# Fitting a minibinder to a bacterial transporter

The surface this binder covers on its target, a bacterial transporter, is a largely hydrophobic stretch of strands bordered by loops and a few charged side chains. The 78-residue minibinder lays two helices across it.

Target sequence: MGVSGALCFGLILPASAQQRPLVTERVATVPEGEMRLDVGFEFLQRQRFPLSGLRGDLSRVGVIGLSIGLAPRVEVQVRGTLQNYLSIDERRGGAIPLRLPAPGSTHDVGDFSLWTKIRVRAAEGRWPALGVRFGVELPNSDQARGIGTNQTNVFASVLAEKQWGALDLFGHVGLGILPAPIEPFVQNDVLLYGMAGVYQMSERVHLVAEMSGWANTRRVAPLGTESRGQVRLGLRFRTGRLWWDLAGVRGVNAIDPRSGIAFGVSSTIPVWRR

Starting binder: MEDKKEKNYTKKKYTEEQKERFRKRVYMLYAIMLIIIIILPYLDNDDDPDPFDSKDFKVVLLHMAISQAIVDRFEHLQ

Co-folded model of the target and the binder:
Amino acid sequence: MGVSGALCFGLILPASAQQRPLVTERVATVPEGEMRLDVGFEFLQRQRFPLSGLRGDLSRVGVIGLSIGLAPRVEVQVRGTLQNYLSIDERRGGAIPLRLPAPGSTHDVGDFSLWTKIRVRAAEGRWPALGVRFGVELPNSDQARGIGTNQTNVFASVLAEKQWGALDLFGHVGLGILPAPIEPFVQNDVLLYGMAGVYQMSERVHLVAEMSGWANTRRVAPLGTESRGQVRLGLRFRTGRLWWDLAGVRGVNAIDPRSGIAFGVSSTIPVWRR
Amino acid sequence: MEDKKEKNYTKKKYTEEQKERFRKRVYMLYAIMLIIIIILPYLDNDDDPDPFDSKDFKVVLLHMAISQAIVDRFEHLQ
Repeated sequence: MGVSGALCFGLILPASAQQRPLVTERVATVPEGEMRLDVGFEFLQRQRFPLSGLRGDLSRVGVIGLSIGLAPRVEVQVRGTLQNYLSIDERRGGAIPLRLPAPGSTHDVGDFSLWTKIRVRAAEGRWPALGVRFGVELPNSDQARGIGTNQTNVFASVLAEKQWGALDLFGHVGLGILPAPIEPFVQNDVLLYGMAGVYQMSERVHLVAEMSGWANTRRVAPLGTESRGQVRLGLRFRTGRLWWDLAGVRGVNAIDPRSGIAFGVSSTIPVWRR
Repeated sequence: MEDKKEKNYTKKKYTEEQKERFRKRVYMLYAIMLIIIIILPYLDNDDDPDPFDSKDFKVVLLHMAISQAIVDRFEHLQ
């Protein structure tokens, strides 16, 4: 290991590689040979699930992110929630039979997703960085528990990012292909959107804000494919090798949570040398 | 708690035409991903581009194969 190699990689662990608490992805990929682990919790009030007809307070325990720089421009990701807990305060208008484990509550694993993010070009002069991201969401949850839709969903997005001093702005637009979970037999295309900003107050403290989600342009969206969206505002801060985050969450659409809190921790570790 | 409330309702009601249309759209997205990763070495003004031998291409191809195998397994259960 030469001195220049250490100066290029060992002394500068980019804070810009941090993802949480934002859902909106940056163009920048995890450096080759490194892995970022994210673990979080979300507590969301008045989340609706139109397919099952449930409403309540949703606790997402173990919101997991695994991101690996497998190649110079390619990052592979796994996303998912280890356990969702719903405290039911209303049950009305559902379209599917349910098998709930208790009268006023339910729980289930979240649907996991696999993603590829490709950095197409780095920022150059006045041009933004550009990337693309593809993903599939797996139907590993149980629809009868009332939380997940148990559908294979596919996503593709174009990403852009530009930094000005301490401010980093990024966003995406894309397409989601969401098969309807019940009749009518309709495959739905939804518009993916996201925009976020990170303001670096110091090397160890960032302020973050975003709006992200998807829009179904149908007047009456098939159950399980309705528009979803949220705004997040919060901060993240570093202690040693760990980044901690805390954000307030507010829903955009009627079925989204009225309010919530997201909290988590992240760390990037070297796995192998290039 | 009642037995009649344990009705299974997870069956998807897709025609073979709808399943095929979904599969074709997934394949189109994979093709787009491959085209992008093949073109990247040429966009970098590399004097001797070899898109098929790059690590980026190999990783994307492997990931596509794994993702498609997973999708096919879940669709097989239908």

Binder helix 1 runs from target P179 and I177 past F134 toward V120. Helix 2 runs from target A71 and V74 toward L138.

All structures and outcomes here are computed, and none comes from an assay. Each mutant changes the binder and is compared with the working design, the best one so far.

## 1. M33I

M33I, in helix 1, is predicted to leave the stability of the complex about the same. Methionine lies against target T116, I118 and F134. The shorter, branched isoleucine keeps F134 and meets V132 and A156 as the binder shifts, apparently trading one hydrophobic fit for another. The change is not kept.

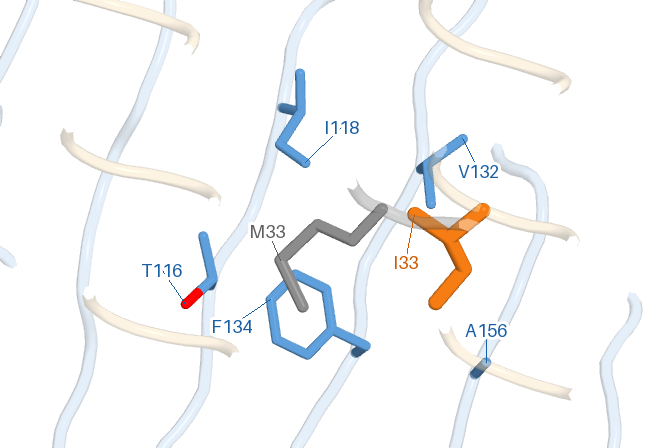
M33I beside target T116, I118, V132, F134 and A156, with the old side chain gray, the new one orange and target residues blue. Throughout, dashed lines are the polar contacts of just the one model drawn; a bond that most other predictions lack is treated as absent in the text.

## 2. Y9L + K55E

This mutant is inferior by the score and is dropped. In the N-terminal loop, leucine keeps tyrosine's contact with target P97 and adds A95 and I96. In helix 2, K55 forms a salt bridge with target E32, whereas glutamate puts two negative charges together. Repulsion is the likelier cause, though neither change is tested alone.

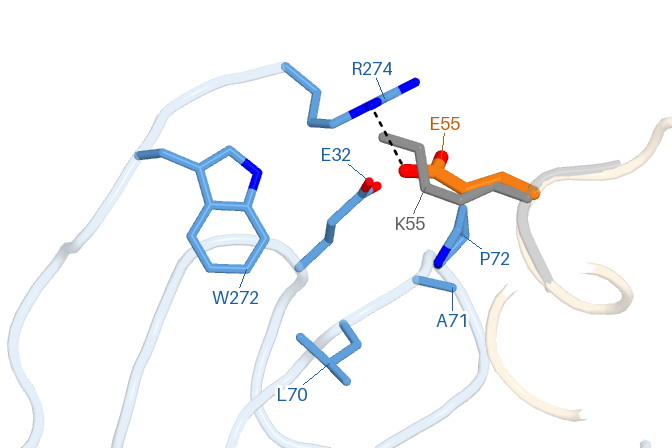
K55E with target E32, L70, A71 and P72.

## 3. N8R + F22H

The score rates N8R + F22H about level with the working design, which stays. Loop residue N8 grazes target P97, while arginine finds no lasting partner. In helix 1, F22 rests on target V154, I177, P179 and Q187, but the more polar histidine only brushes this pocket. New contacts from binder R25 and V26 may compensate.

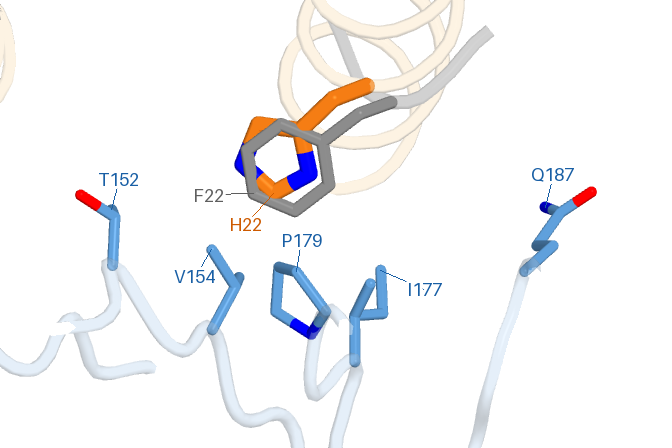
F22H with target T152, V154, I177, P179 and Q187.

## 4. Q18L + I36D

Together these helix 1 changes are predicted to destabilize the complex greatly, and both are rejected. Q18 hydrogen-bonds to the backbone of target F185, and I36 sits on target V132. The mutant cannot be placed reliably. Leucine cannot make that hydrogen bond, and aspartate brings a charge to a greasy surface, so either could contribute.

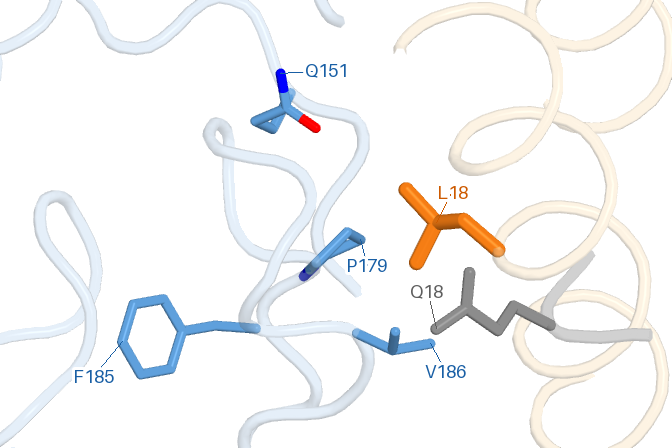
Q18L with target Q151, P179, F185 and V186.

## 5. K55H + D56L

By the score, this helix 2 pair is far inferior, and it is discarded. K55 pairs with target E32, while D56 nestles against target A71, R73 and V74 and hydrogen-bonds to the R73 backbone. No dependable binding mode emerges for the mutant. Mostly neutral histidine and nonpolar leucine probably cannot replace these polar links.

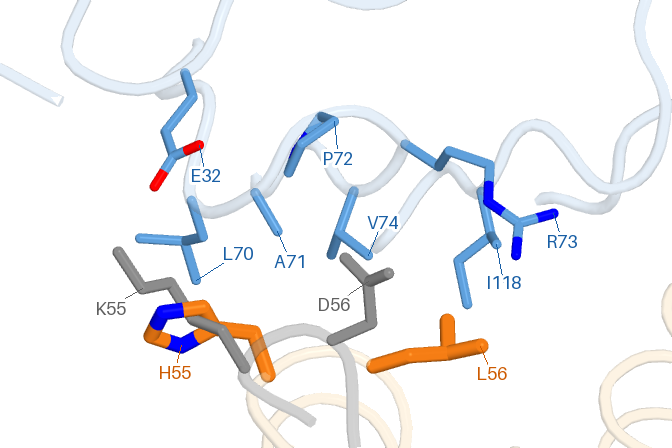
K55H + D56L with target E32, A71, P72, R73 and V74.

## 6. Y9L + M33I

Y9L + M33I makes little difference to predicted stability and is not adopted. Leucine touches target P97 as tyrosine does, and isoleucine again leaves target T116 and I118 for V132 as the binder shifts. Since M33I alone is also neutral, Y9L looks harmless, which strengthens the case against K55E in mutant 2.

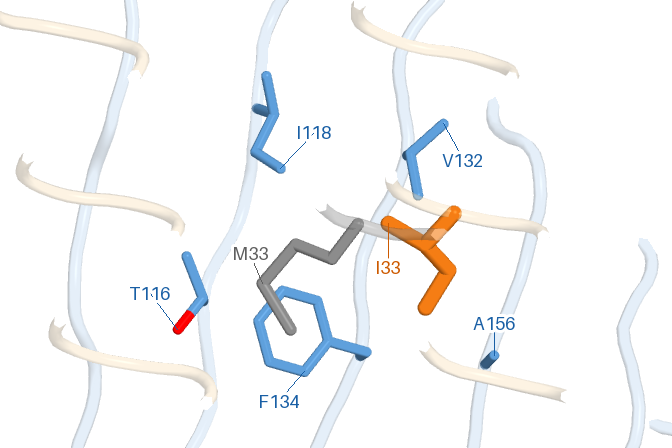
M33I with target T116, I118, V132, F134 and A156.

## 7. V60K

V60K alone is predicted to destabilize the complex severely and is rejected. This helix 2 valine rests on target V74, and with lysine the binder has no trustworthy placement. A long, charged side chain is presumably too costly to bury in this hydrophobic spot.

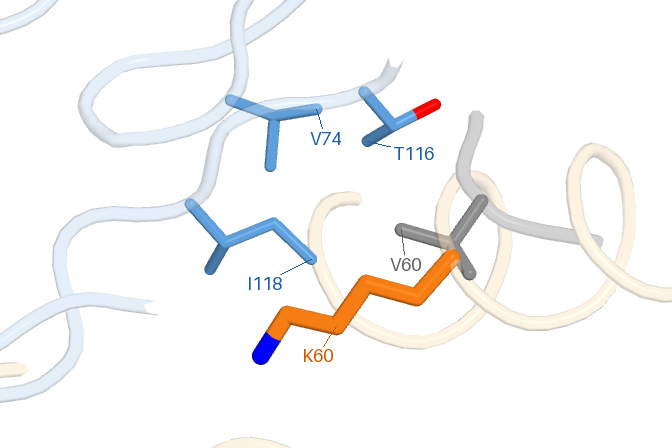
V60K with target V74, T116 and I118.

## 8. Y9D + L29I

This mutant roughly ties the working design by the score and does not replace it. Aspartate gives up the contact of Y9 with target P97, while isoleucine in helix 1 keeps that of L29 with target A156. The loop contact seems dispensable, and position 29 appears to accept either aliphatic shape.

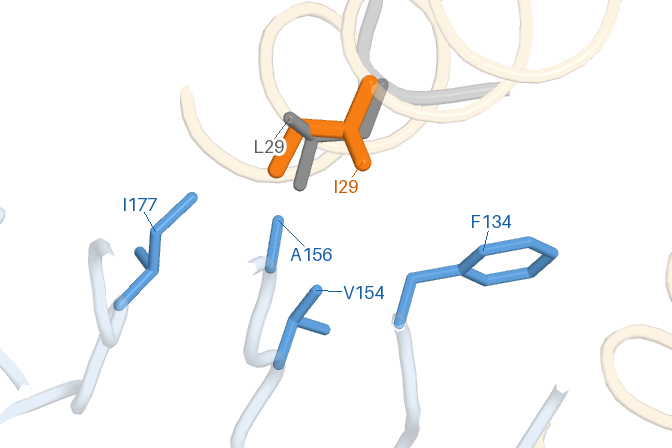
L29I with target F134, V154, A156 and I177.

## 9. K5Y + F22Y

The model predicts that K5Y + F22Y destabilizes the complex, so neither is kept. Loop residue K5 has no regular partner, and tyrosine merely skims target R91 and I96. Y22 hydrogen-bonds to the backbone of target T152 and keeps I177 and P179, but loses V154 and Q187 as the binder shifts. The added hydroxyl may crowd the pocket, although K5Y could share the blame.

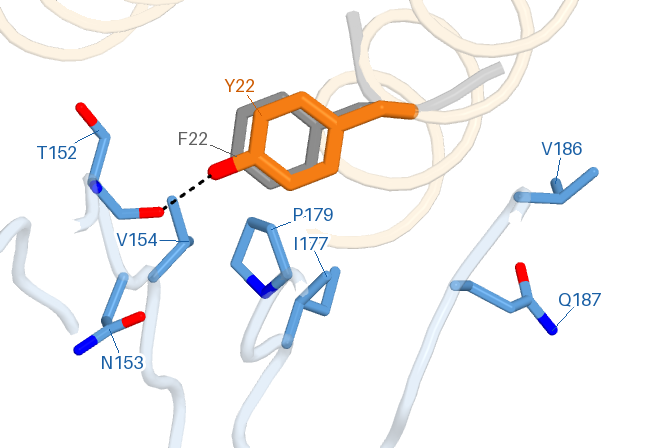
F22Y with target T152, V154, I177, P179 and Q187.

## 10. K5H + K12R

These two loop changes leave the score essentially unmoved and are set aside. Unlike K5, histidine hydrogen-bonds to the backbone of target G93 and G94. Position 12 swaps target N150 and Q151 for P181, I182 and the F185 backbone. Exposed hydrogen bonds compete with water, which may explain why the new ones bring no advantage.

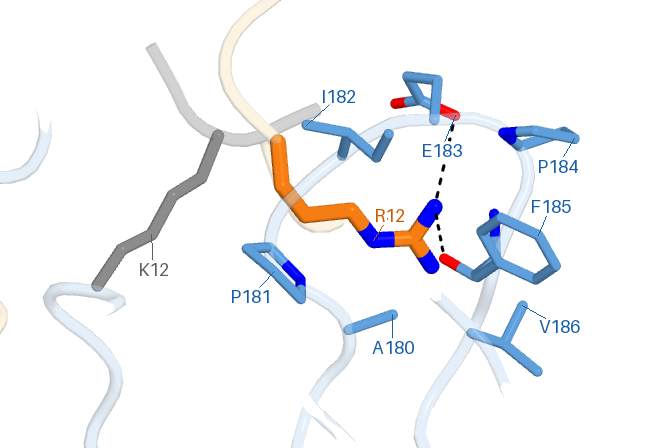
K12R with the target loop from A180 to V186.

## 11. P41A + E75M

P41A + E75M is predicted to stabilize the complex and becomes the working design. Neither original residue holds on to the target. A41, in helix 1, just reaches target V120, while M75, in helix 2, remains out of contact.

The binder shifts, bringing its V26 onto target V154 and its Y30 onto F134 and V154, while several other contacts lapse. Replacing proline may regularize helix 1, but the two changes cannot be credited separately.

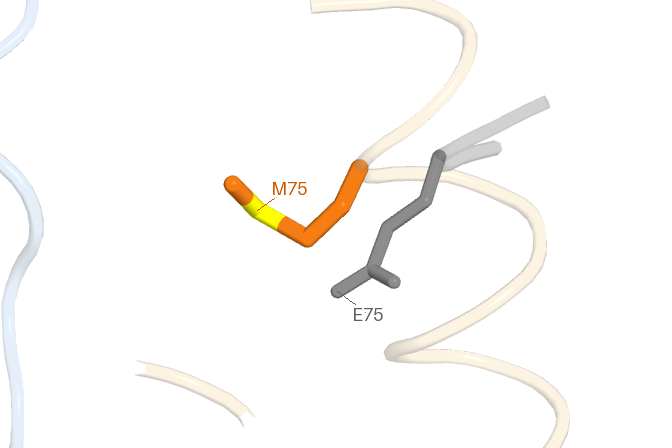
E75M, with no target residue close enough to be drawn.

## 12. F52L

F52L is superior by the score and is carried forward. In the working design, F52 leans from the loop between the helices onto target R73 and I118. Leucine makes no lasting contact, and binder D50 loses its links to target R73 and R119. Meanwhile, binder I37 gains target I118 and K55 regains A71. Removing the ring may let the helices settle, but the contacts do not clearly explain the gain.

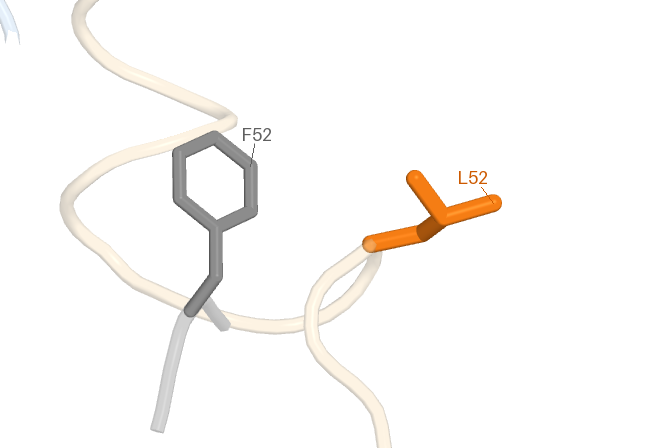
F52L, with the old binder laid onto the new pose and no target residue close enough to be drawn.

## 13. R25L + D56L

A large destabilization is predicted for R25L + D56L, which is dropped. In helix 1, R25 touches target Q187 and forms a salt bridge with D189. D56 now holds target R73 through both a salt bridge and a backbone hydrogen bond. Leucines can supply none of these polar bonds, a plausible reason why no credible complex is found.

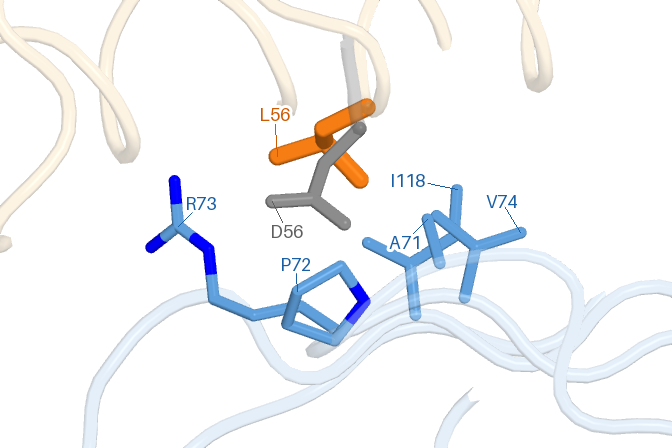
D56L with target A71, P72, R73, V74 and I118.

## 14. D56S

On its own, D56S is far inferior by the score and is rejected. Serine loses both bonds to target R73 and only grazes A71 and V74, while binder I37 loses target I118 and V120. Alongside the two mutants containing D56L, this suggests that position 56 needs the carboxylate and that a small polar group is not enough.

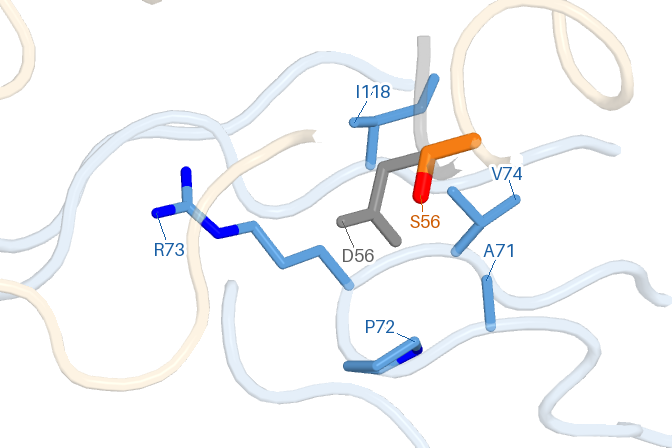
D56S with target A71, P72, R73, V74 and I118.

## 15. N8R

Predicted stability is about the same with N8R, and the working design stands. Neither asparagine nor arginine engages the target consistently from this loop position, so the added charge probably stays in solvent.

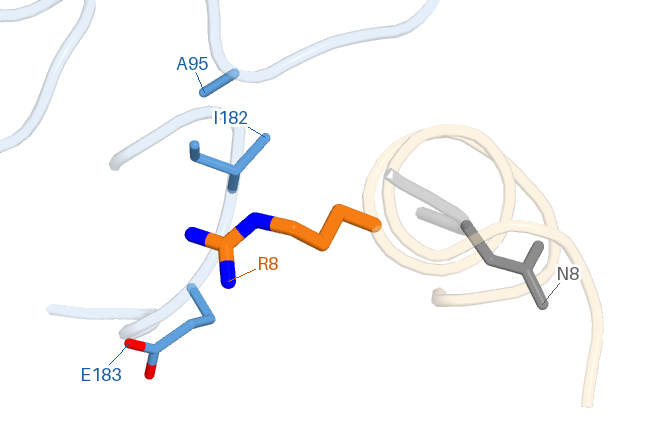
N8R near target A95, I182 and E183, with the old binder laid onto the new pose.

## 16. Q18E + V59T

This pair is predicted to stabilize the complex and is kept. Q18 no longer has a steady partner in the working design, whereas glutamate touches target V186. In helix 2, threonine has nearly the shape of valine and preserves its contacts with target L70 and V74. Binder K12 also gains backbone hydrogen bonds with target P181 and E183. A better-seated loop may account for the gain, but neither change is isolated.

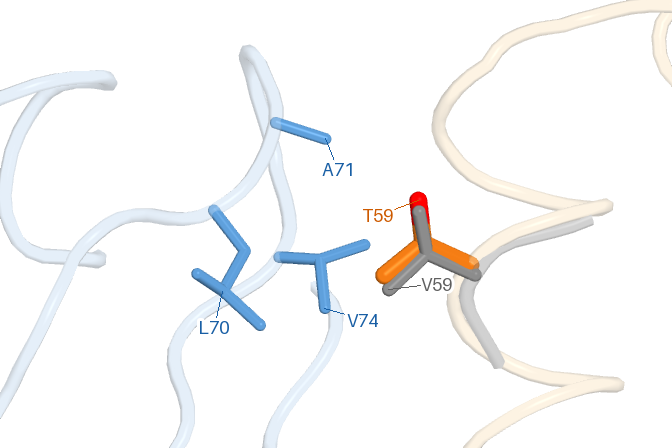
V59T with target L70, A71 and V74.

## The resulting design

The best design carries Q18E + P41A + F52L + V59T + E75M. It is far superior to the start by the score, and its interface is predicted with confidence.

Final binder: MEDKKEKNYTKKKYTEEEKERFRKRVYMLYAIMLIIIIILAYLDNDDDPDPLDSKDFKTVLLHMAISQAIVDRFMHLQ

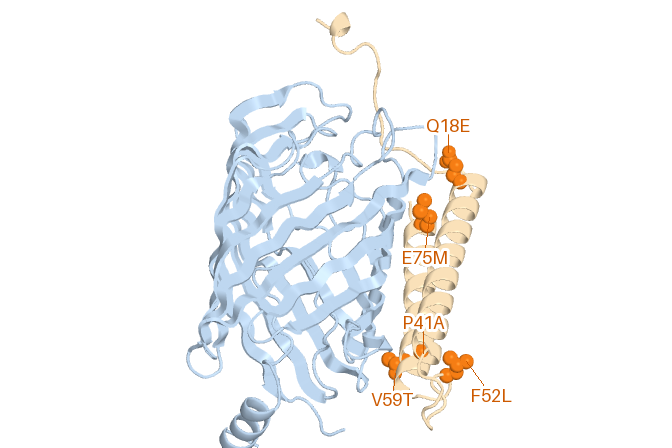
The whole final complex, with the target pale blue, the binder pale orange and side chains that differ from the start as orange spheres.

## What this target wants

The predictions favor a hydrophobic center with polar anchors at its edges. On binder helix 1, F22 covers target I177 and P179, while V26, L29, Y30, M33, I36, I37 and L40 cover the strands around target V132, F134, V154 and A156. On helix 2, binder V60 needs a nonpolar side chain against target V74, and binder H63 and F74 extend the packing to target T116 and L138.

The best-supported anchor is binder D56, paired with target R73. Positive residues at binder positions 55 and 25 also appear favored, facing target E32 and D189, though the evidence comes from double mutants.

There is latitude in the N-terminal loop, for isoleucine at binder positions 29 and 33, and for threonine at 59. Leucine is favored over phenylalanine at 52, and alanine at 41 with methionine at 75 helps as a pair. The predictions argue against replacing D56 or putting lysine at 60 and, less firmly, against aspartate at 36, glutamate at 55 and tyrosine at 22.